# Designing a minibinder against a CesT family chaperone

The target was a Tir chaperone (CesT) family protein from Rhodocyclales.

Target sequence: MNATASSFANADFARFALSLDPGIIPSSTRSFALAFDDVSAQVVLSHDERQVLTEFFVADIAGLADARRDLVVKALLTLNASGLEGRPFVCGLDSRDFVTVHGQTPLAGLDTARFAESFDYLLRQARRVRELVGQLSFHNGGVTLVVPPAPTTGEQ

Starting binder: RKYRLTEEEDREMRSLVRAIFPDISDEVLDDLLEKARDEAEEEGEDDWQDLLFLVFFAVADYENEN

Backbone model:
Amino acid sequence: MNATASSFANADFARFALSLDPGIIPSSTRSFALAFDDVSAQVVLSHDERQVLTEFFVADIAGLADARRDLVVKALLTLNASGLEGRPFVCGLDSRDFVTVHGQTPLAGLDTARFAESFDYLLRQARRVRELVGQLSFHNGGVTLVVPPAPTTGEQ
Amino acid sequence: RKYRLTEEEDREMRSLVRAIFPDISDEVLDDLLEKARDEAEEEGEDDWQDLLFLVFFAVADYENEN
């Protein structure tokens, strides 16, 4: 038996996830993960079950010196404040100081084509944020940052 | 042709850069903005978001070199 559809608590979210990939493996009853070489992502149904949140994990900055961490945080907040484009994304930190980039799309009427358009935009922004964080993280040049894993149960 | 910023867009771009790097001089910022616009033109048509990242990359490189 395929556990994918029955493992999601919301039927519309399950239908969407299966339309994206029939073999998709849930991370939880409301989420699944996607991985790329340079970033990782989690797709999460919001608590009110009205929004699909796509969150990219682009850099682990827990080990940065305070001055560099402050510079990175200031840059992320500045990007959030820029507010000039019609397609929003939000930069942040998760509880383990992983830099994140996320956006959301309504679940209602969501299909593969609508998701792919929004996802590709966010992925481009996530990759740009990762590059910027890399350049800001070291005094004398850029560096390849560790790609944080998407959250899993019992893991950091 | 270069991505052309309105006067308001130019002021906002400079304000965003100075939010991160408050001590950057006008002369350096002018040069880095021009560098970023030249790069955007060479890579094809860009929107505001593309230019913003190119500017931030240019400023970050400058600051790393001190």
């Amino acid at each position: 038996m395929n556990a994918t559809a029955s493992s999601f608590a919301n039927a519309d979210f399950a239908r969407f996830a299966l339309s994206l990939d029939p073999g998709i493996i849930p991370s939880s009853t409301r989420s699944f993960a996607l991985a790329f070489d340079d970033v990782s992502a989690q797709v999460v149904l919001s608590h009110d079950e009205r929004q699909v949140l796509t969150e990219f994990f682009v850099a682990d900055i827990a080990g940065l010196a305070d001055a560099r961490r402050d510079l990175v945080v200031k840059a992320l907040l500045t990007l959030n404040a820029s507010g000039l484009e019609g397609r929003p994304f939000v930069c942040g930190l998760d509880s383990r100081d992983f830099v994140t980039v996320h956006g959301q799309t309504p679940l209602a009427g969501l299909d593969t084509a609508r998701f792919a358009e929004s996802f590709d935009y966010l992925l481009r922004q996530a990759r740009r944020v990762r590059e910027l964080v890399g350049q800001l993280s070291f005094h004398n040049g850029g560096v390849t940052l560790v790609v944080p894993p998407a959250p899993t149960t019992g893991e950091q | 042709r270069k991505y052309r910023l309105t006067e308001e867009e130019d002021r906002e771009m400079r304000s965003l850069v100075r939010a991160i790097f408050p001590d950057i001089s006008d002369e350096v910022l002018d040069d880095l903005l021009e560098k970023a616009r030249d790069e955007a033109e060479e890579e094809g048509e860009d929107d505001w978001q593309d230019l913003l990242f190119l500017v931030f990359f240019a400023v970050a490189d400058y600051e790393n070199e001190n």

All structures and binding outcomes here were predicted by computation, and none was measured.

## 1. D50->E + L52->N + E65->Y

The starting binder was the first template. In its third helix, D50 formed salt bridges with target R124 and R128, L52 grazed target L79 and S82, and E65 had no lasting contact.

The design ranked far worse, with no reliable placement on the target. A polar asparagine may have suited the surface near L79 poorly, though any of the substitutions could have contributed.

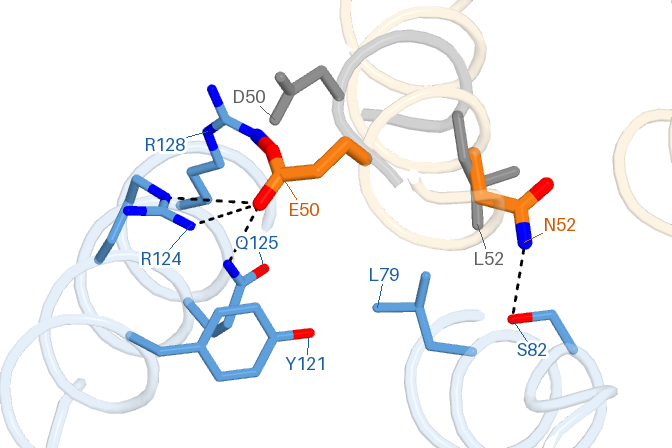
D50->E and L52->N near target L79, S82, R124 and R128, with old side chains gray, new ones orange and target residues blue. Only one of the repeated predictions is pictured each time, with dashes for its possible hydrogen bonds; a bond that most other predictions lack is treated as absent in the text.

## 2. D50->M + E65->D + N66->G

Binder D50, the partner of target R124 and R128, changed along with the terminal residues E65 and N66, which made no steady contact.

Computed binding went down, and the pose was uncertain. Methionine cannot form a salt bridge, making position 50 a plausible but unproven cause.

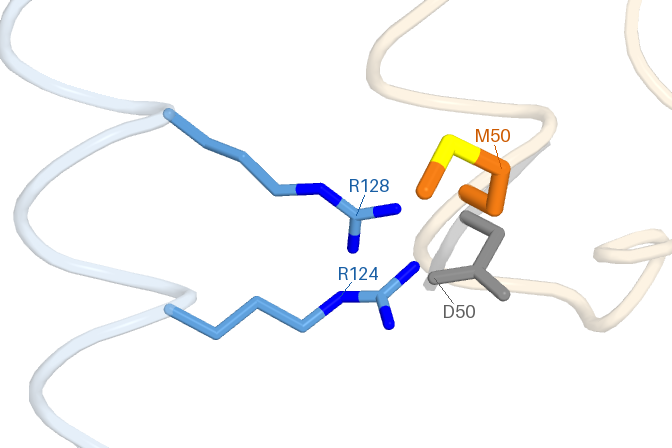
D50->M laid onto the template's pose, beside target R124 and R128.

## 3. F53->T + F56->I + E65->T

In helix 3, F53 lay against target L79, F89, R128 and V129, and F56 against target T78, L79 and L132. E65 was free of the interface.

This design ranked far worse and had no dependable pose. Threonine was probably too small and polar to cover the hydrophobic patch under position 53.

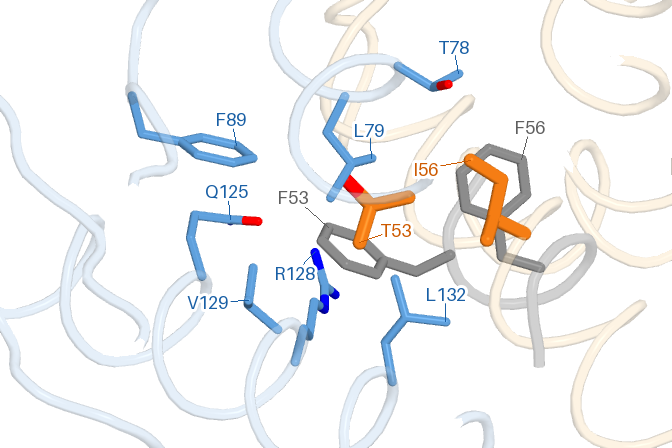
F53->T and F56->I among target L79, F89, V129 and L132.

## 4. A19->L + I20->L + W48->L

In helix 1, A19 brushed target K74 and T78, while I20 packed against target L71, A75 and T78. W48, in helix 3, rested on target E85.

The ranking was worse. Binder L19 made a backbone hydrogen bond with target K74, and L52 reached target L79. However, L20 touched only target K74 and A75, and L48 had no steady partner, so lost packing may have outweighed the gains.

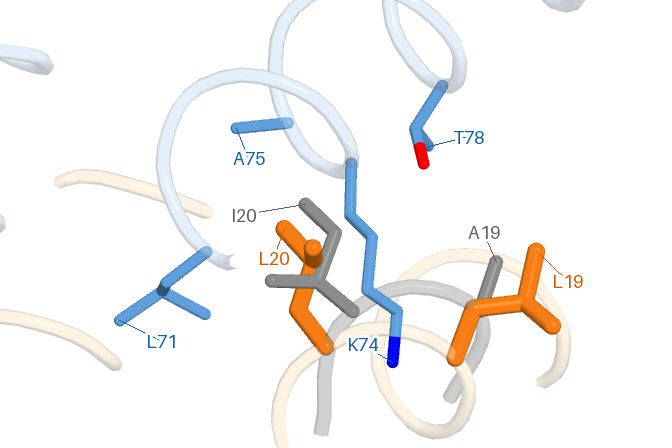
I20->L and A19->L facing target L71, K74, A75 and T78.

## 5. I20->W + W48->R + D50->E

Binder I20 covered target L71, A75 and T78, W48 leaned on target E85, and D50 paired with target R124 and R128.

Computed binding fell, and no trustworthy pose emerged. Tryptophan may have been too bulky against the target helix, but its effect was not isolated.

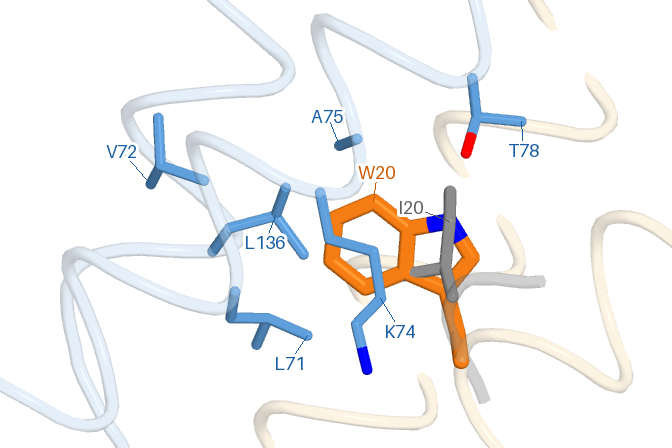
I20->W laid onto the template's pose, near target L71, A75, T78 and L136.

## 6. I20->F + Q49->N + N66->R

Binder I20 sat on target L71, A75 and T78. Q49, in helix 3, skimmed target S82, F89 and Y121, and N66 had no regular partner.

The design ranked worse. Binder F20 reached target L71, K74, A75 and L136 but left T78, while L52 gained target L79. N49 only grazed target F89 and Y121, and R66 stayed free. The ring's wider reach did not evidently mean a better fit.

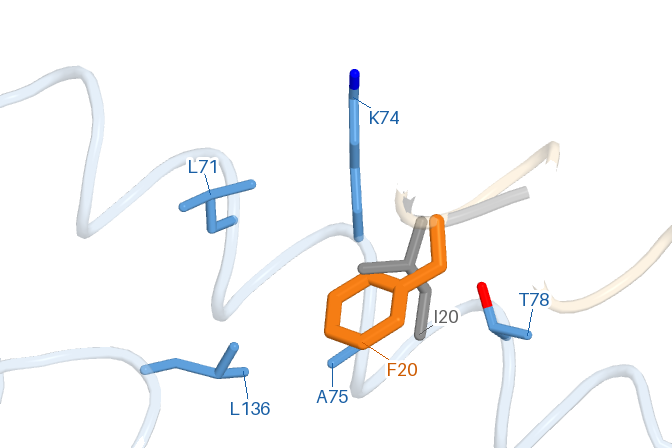
I20->F beside target L71, K74, A75, T78 and L136.

## 7. A19->Q + D47->E + F56->L

Binder A19 scarcely reached target K74 and T78. D47, in the loop before helix 3, had no stable contact, and F56 lay on target T78, L79 and L132.

Computed binding went up, and this design became the template. Binder Q19 hydrogen-bonded to target T78, E47 brushed target R87 and Y121, and L56 kept only target L132. Binder F21 shifted from target L71 to L136. Glutamine offered the threonine hydroxyl a partner that alanine could not, which may have helped, although the substitutions shared the credit.

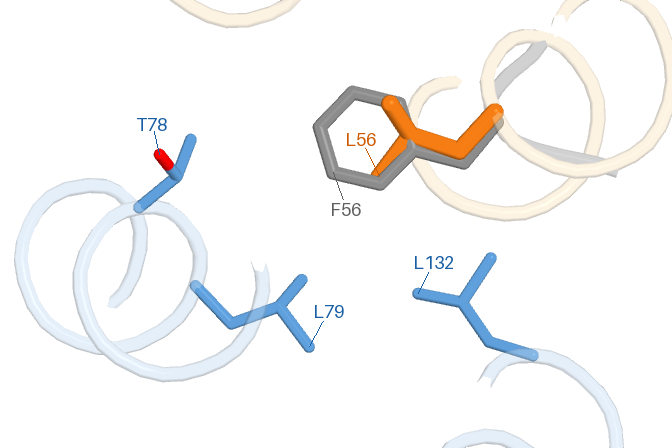
F56->L near target T78, L79 and L132.

## 8. F21->Y + E45->Q + F53->L

In the binder's loops, F21 touched target L136 and E45 formed salt bridges with target R124 and R128. F53 covered target L79, F89, R128 and V129.

The ranking was essentially unchanged, so the template stayed. Y21 kept target L136, and L53 retained the old contacts and added target Q125. Q45 made only glancing contacts. Binder E43 gained a salt bridge to target R128 as D50 lost its own, suggesting that neighboring acids could substitute for one another.

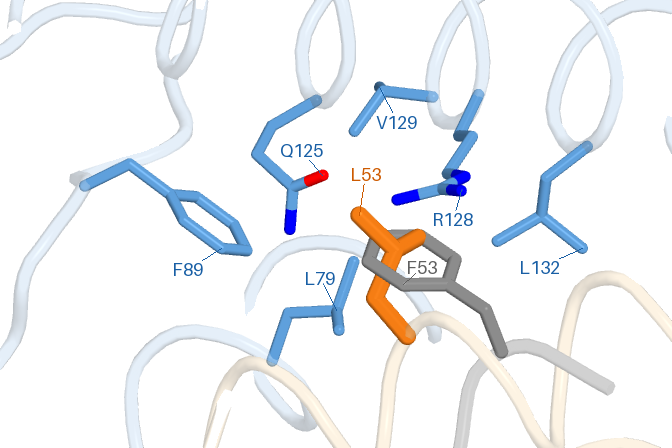
F53->L among target L79, F89, Q125, R128 and V129.

## 9. Q19->R + I20->T + L56->F

Binder Q19 hydrogen-bonded to target T78, I20 packed against target A75 and T78, and L56 against target L132.

Computed binding dropped sharply. R19 merely brushed target K74, T78 and A81, although T20 now hydrogen-bonded to T78 and touched K74 and A75. F56 spread over target A75, T78 and L132. A polar group at position 20, or a positive charge near target K74, may have been costly.

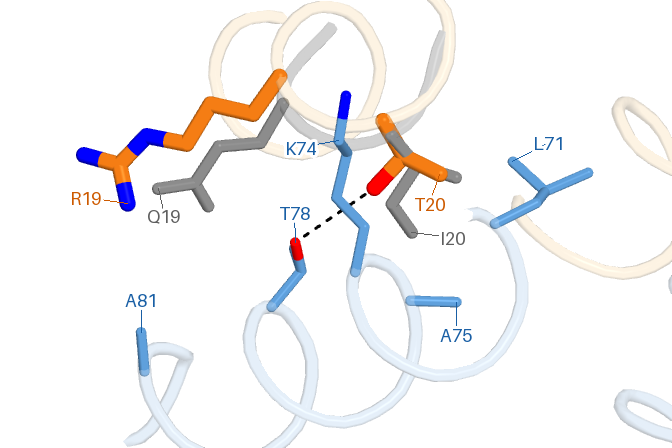
I20->T and Q19->R facing target K74, A75, T78 and A81.

## 10. I20->F + D50->E + L52->H

Binder I20 contacted target A75 and T78, D50 paired with target R128, and L52 lightly touched target L79 and S82.

This combination ranked worse. E50 kept the salt bridge, H52 met target S82, and F20 lay on target L71, K74 and A75. Elsewhere, binder L56 gained packing, but F21 lost target L136 and E45 lost its bridge to R128. The larger side chains may have unsettled the fit.

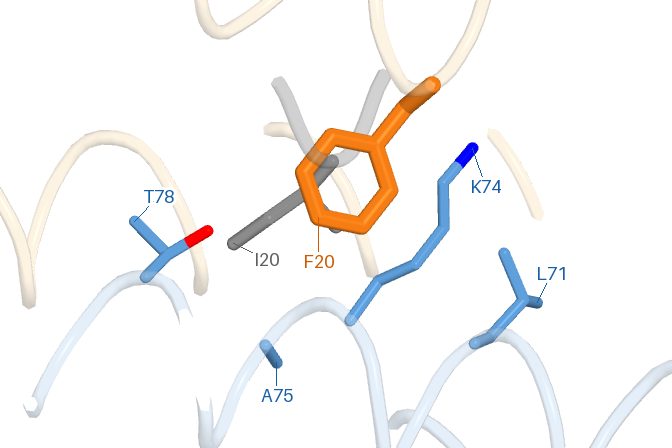
I20->F against target L71, K74, A75 and T78.

## 11. Q19->E + F57->T + N64->L

Binder Q19 hydrogen-bonded to target T78. In helix 3, F57 packed against target R128, E131 and L132, while N64 hydrogen-bonded to the backbone of target Q135 and touched H139.

The result ranked far worse. L64 packed against target F138 and H139, but its side chain could not hydrogen-bond. E19 lost the bond to T78, and T57 only skimmed target E131, L132 and Q135. Each site gave something up, so the losses probably added together.

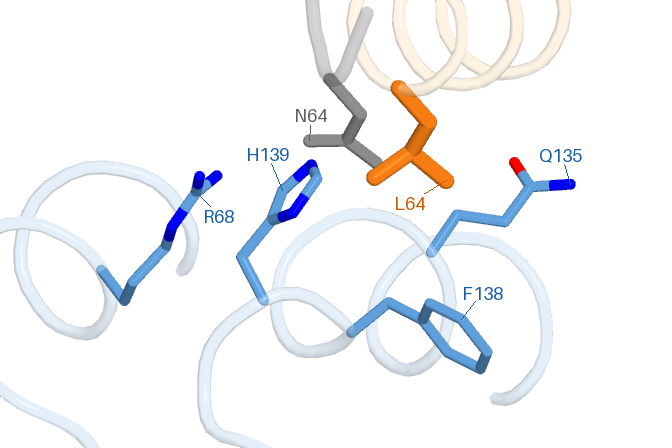
N64->L near target Q135, F138 and H139.

## 12. L16->H + I20->V + E45->Y

In helix 1, L16 lay on target T78 and S82, and I20 on target A75 and T78. Binder E45 bridged to target R124 and R128.

Computed binding decreased. H16 and V20 kept the same partners, but Y45 only grazed R128, and binder F57 lost target L132. That lost packing, the missing salt bridges or the more polar histidine could have been responsible.

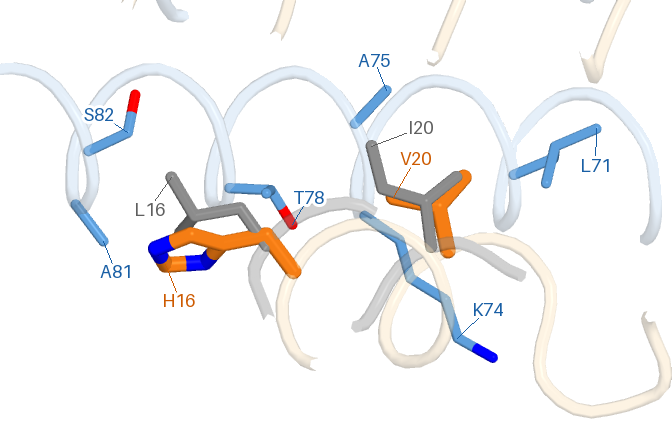
I20->V and L16->H along target A75, T78 and S82.

## 13. Q49->A + L52->W + L56->R

Within helix 3, Q49 hydrogen-bonded to target Y121, L52 grazed target L79 and S82, and L56 packed against target L132.

The design ranked far worse and could not be placed with confidence. Arginine brought charge to a hydrophobic patch, tryptophan added bulk, and alanine removed a hydrogen-bonding group, all plausible penalties.

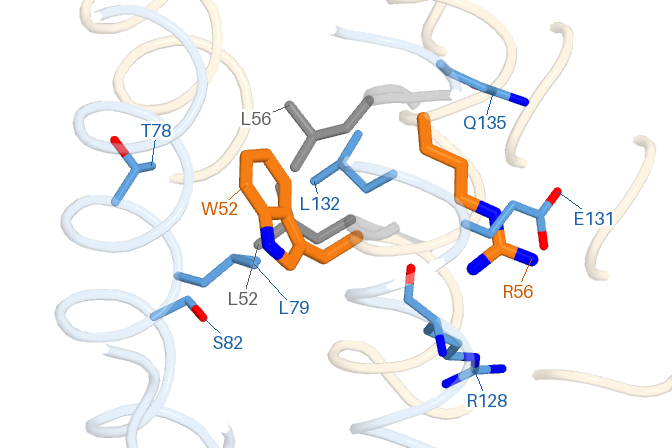
L56->R and L52->W laid onto the template's pose, near target L79, S82 and L132.

## 14. E45->I + F57->M + E65->D

Binder E45 paired with target R124 and R128, F57 rested on target R128, E131 and L132, and E65 had no steady partner.

Computed binding held about level, and the template was retained. M57 packed against target E131, L132 and Q135, suggesting that an aromatic ring was unnecessary there. D65 stayed free, and I45 barely reached R128. As in design 8, the salt bridges from position 45 appeared dispensable.

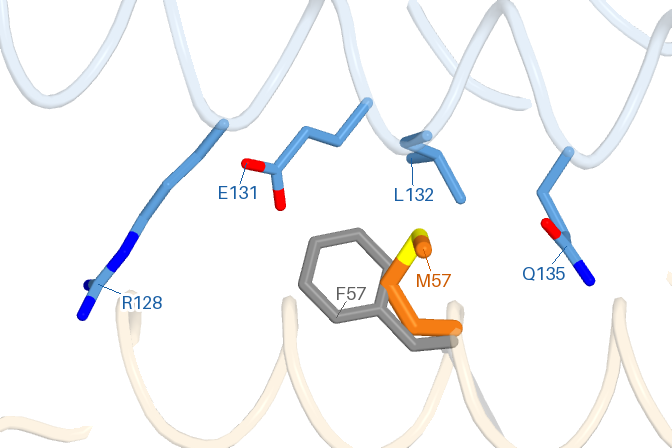
F57->M beside target R128, E131, L132 and Q135.

## 15. I20->T + E45->G + L52->Q

Binder I20 sat on target A75 and T78, E45 bridged to target R124 and R128, and L52 brushed target L79 and S82.

Computed binding went down steeply. T20 hydrogen-bonded to target T78 but left A75 for K74, Q52 hydrogen-bonded to target S82 and touched L79, and G45 had no steady contact. The new hydrogen bonds may not have repaid the cost of burying polar groups, and glycine may have loosened the loop.

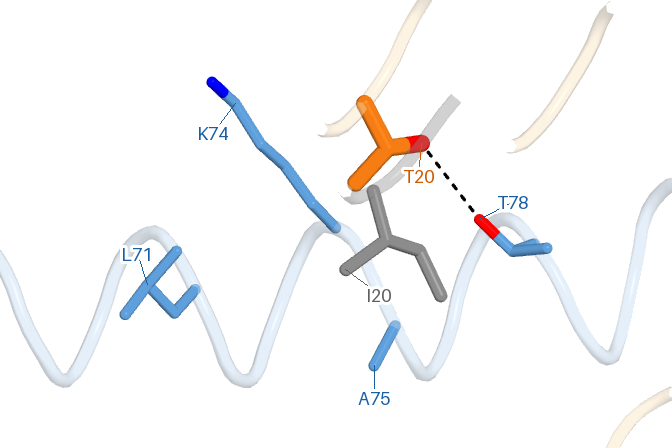
I20->T near target K74, A75 and T78.

## 16. I20->V + F53->L + D61->E

Binder I20 touched target A75 and T78, and F53 covered target L79, F89, R128 and V129. D61, in helix 3, just reached target Q135.

The design ranked far better and became the template. V20 kept its partners, L53 added target Q125 and L132, and the longer E61 packed against Q135. Binder E43 replaced D50 in bridging to target R128, and E45 hydrogen-bonded to Q125.

Smaller hydrophobic side chains may have let the helices settle closer. Yet V20 and L53 had appeared separately in designs 12 and 8 without a gain, so their combination, E61 or the earlier accompanying substitutions could explain the difference.

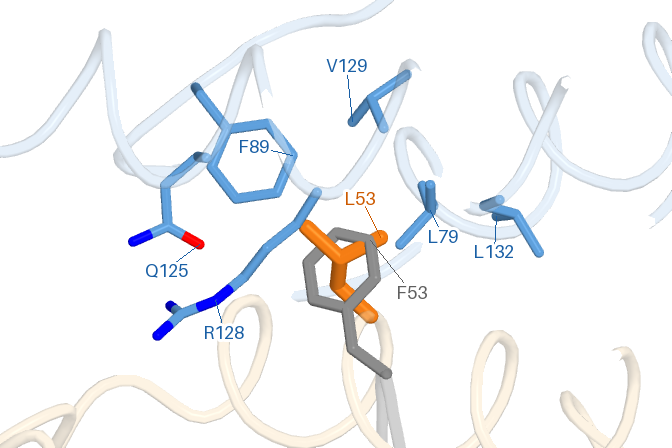
F53->L surrounded by target L79, F89, Q125, R128, V129 and L132.

## 17. E12->R + L54->I + F57->I

E12, in helix 1, had no lasting contact. In helix 3, L54 touched target R128, and F57 lay on target E131 and Q135.

Computed binding rose, and all three substitutions were kept. R12 hydrogen-bonded to the backbone of target A81 and packed against L84. I54 retained R128, and I57 contacted target R128, E131 and L132. Arginine's reach and the regained L132 packing may have outweighed binder E61 moving near the like-charged target E131.

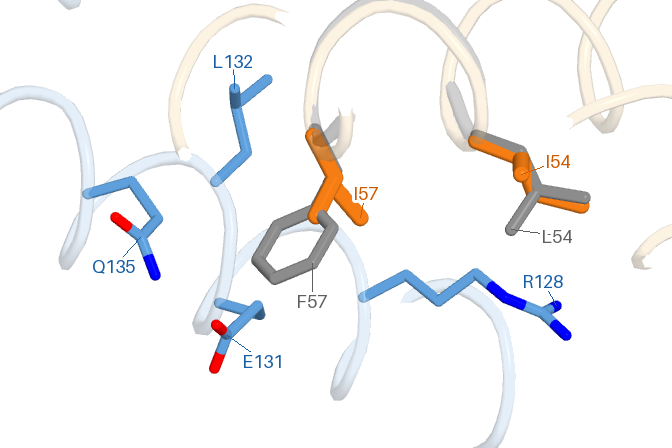
F57->I and L54->I near target R128, E131, L132 and Q135.

## What the predictions favored

Design 17 was the best overall, ranking far better than the start with a confidently predicted interface. It combined the substitutions from designs 7, 16 and 17.

Final binder: RKYRLTEEEDRRMRSLVRQVFPDISDEVLDDLLEKARDEAEEEGEDEWQDLLLIVLIAVAEYENEN

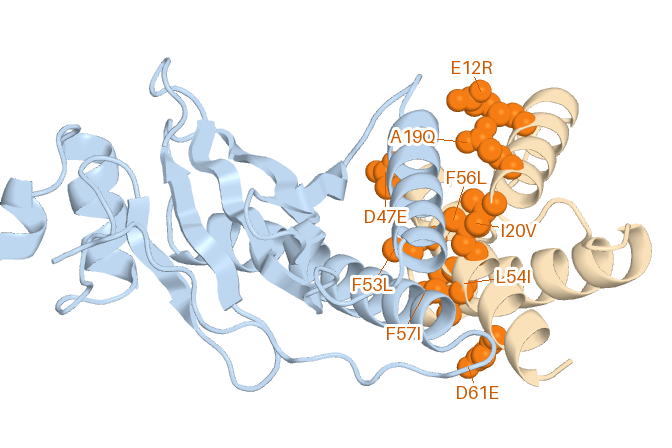
The final complex, with the target pale blue, the binder pale orange and side chains that differ from the start as orange spheres.

Because substitutions came in groups, these preferences remained inferences. The predictions favored a core of medium-sized aliphatic side chains on binder helix 3, with L52, L53, L56 and I57 covering the patch around target L79, F89, V129 and L132. On helix 1, they favored L16 and a compact V20 along target A75, T78 and S82.

Around that core, the favored design used hydrogen bonds: binder R12 to the backbone of target A81, Q19 to target T78, Q49 to the backbone of target L79 and F89, D50 to target Y121, and N64 to target Q135. Acidic binder residues, finally E43 and E45, faced target R124 and R128, although no particular salt bridge seemed essential.

The predictions argued against threonine at binder positions 20, 53 and 57, aromatic bulk at 20, polar or bulky replacements at 52, and charge at 19 or 56. Every design that replaced D50 also ranked lower. Extra contacts or hydrogen bonds were best not sought at the expense of well-fitted hydrophobic packing.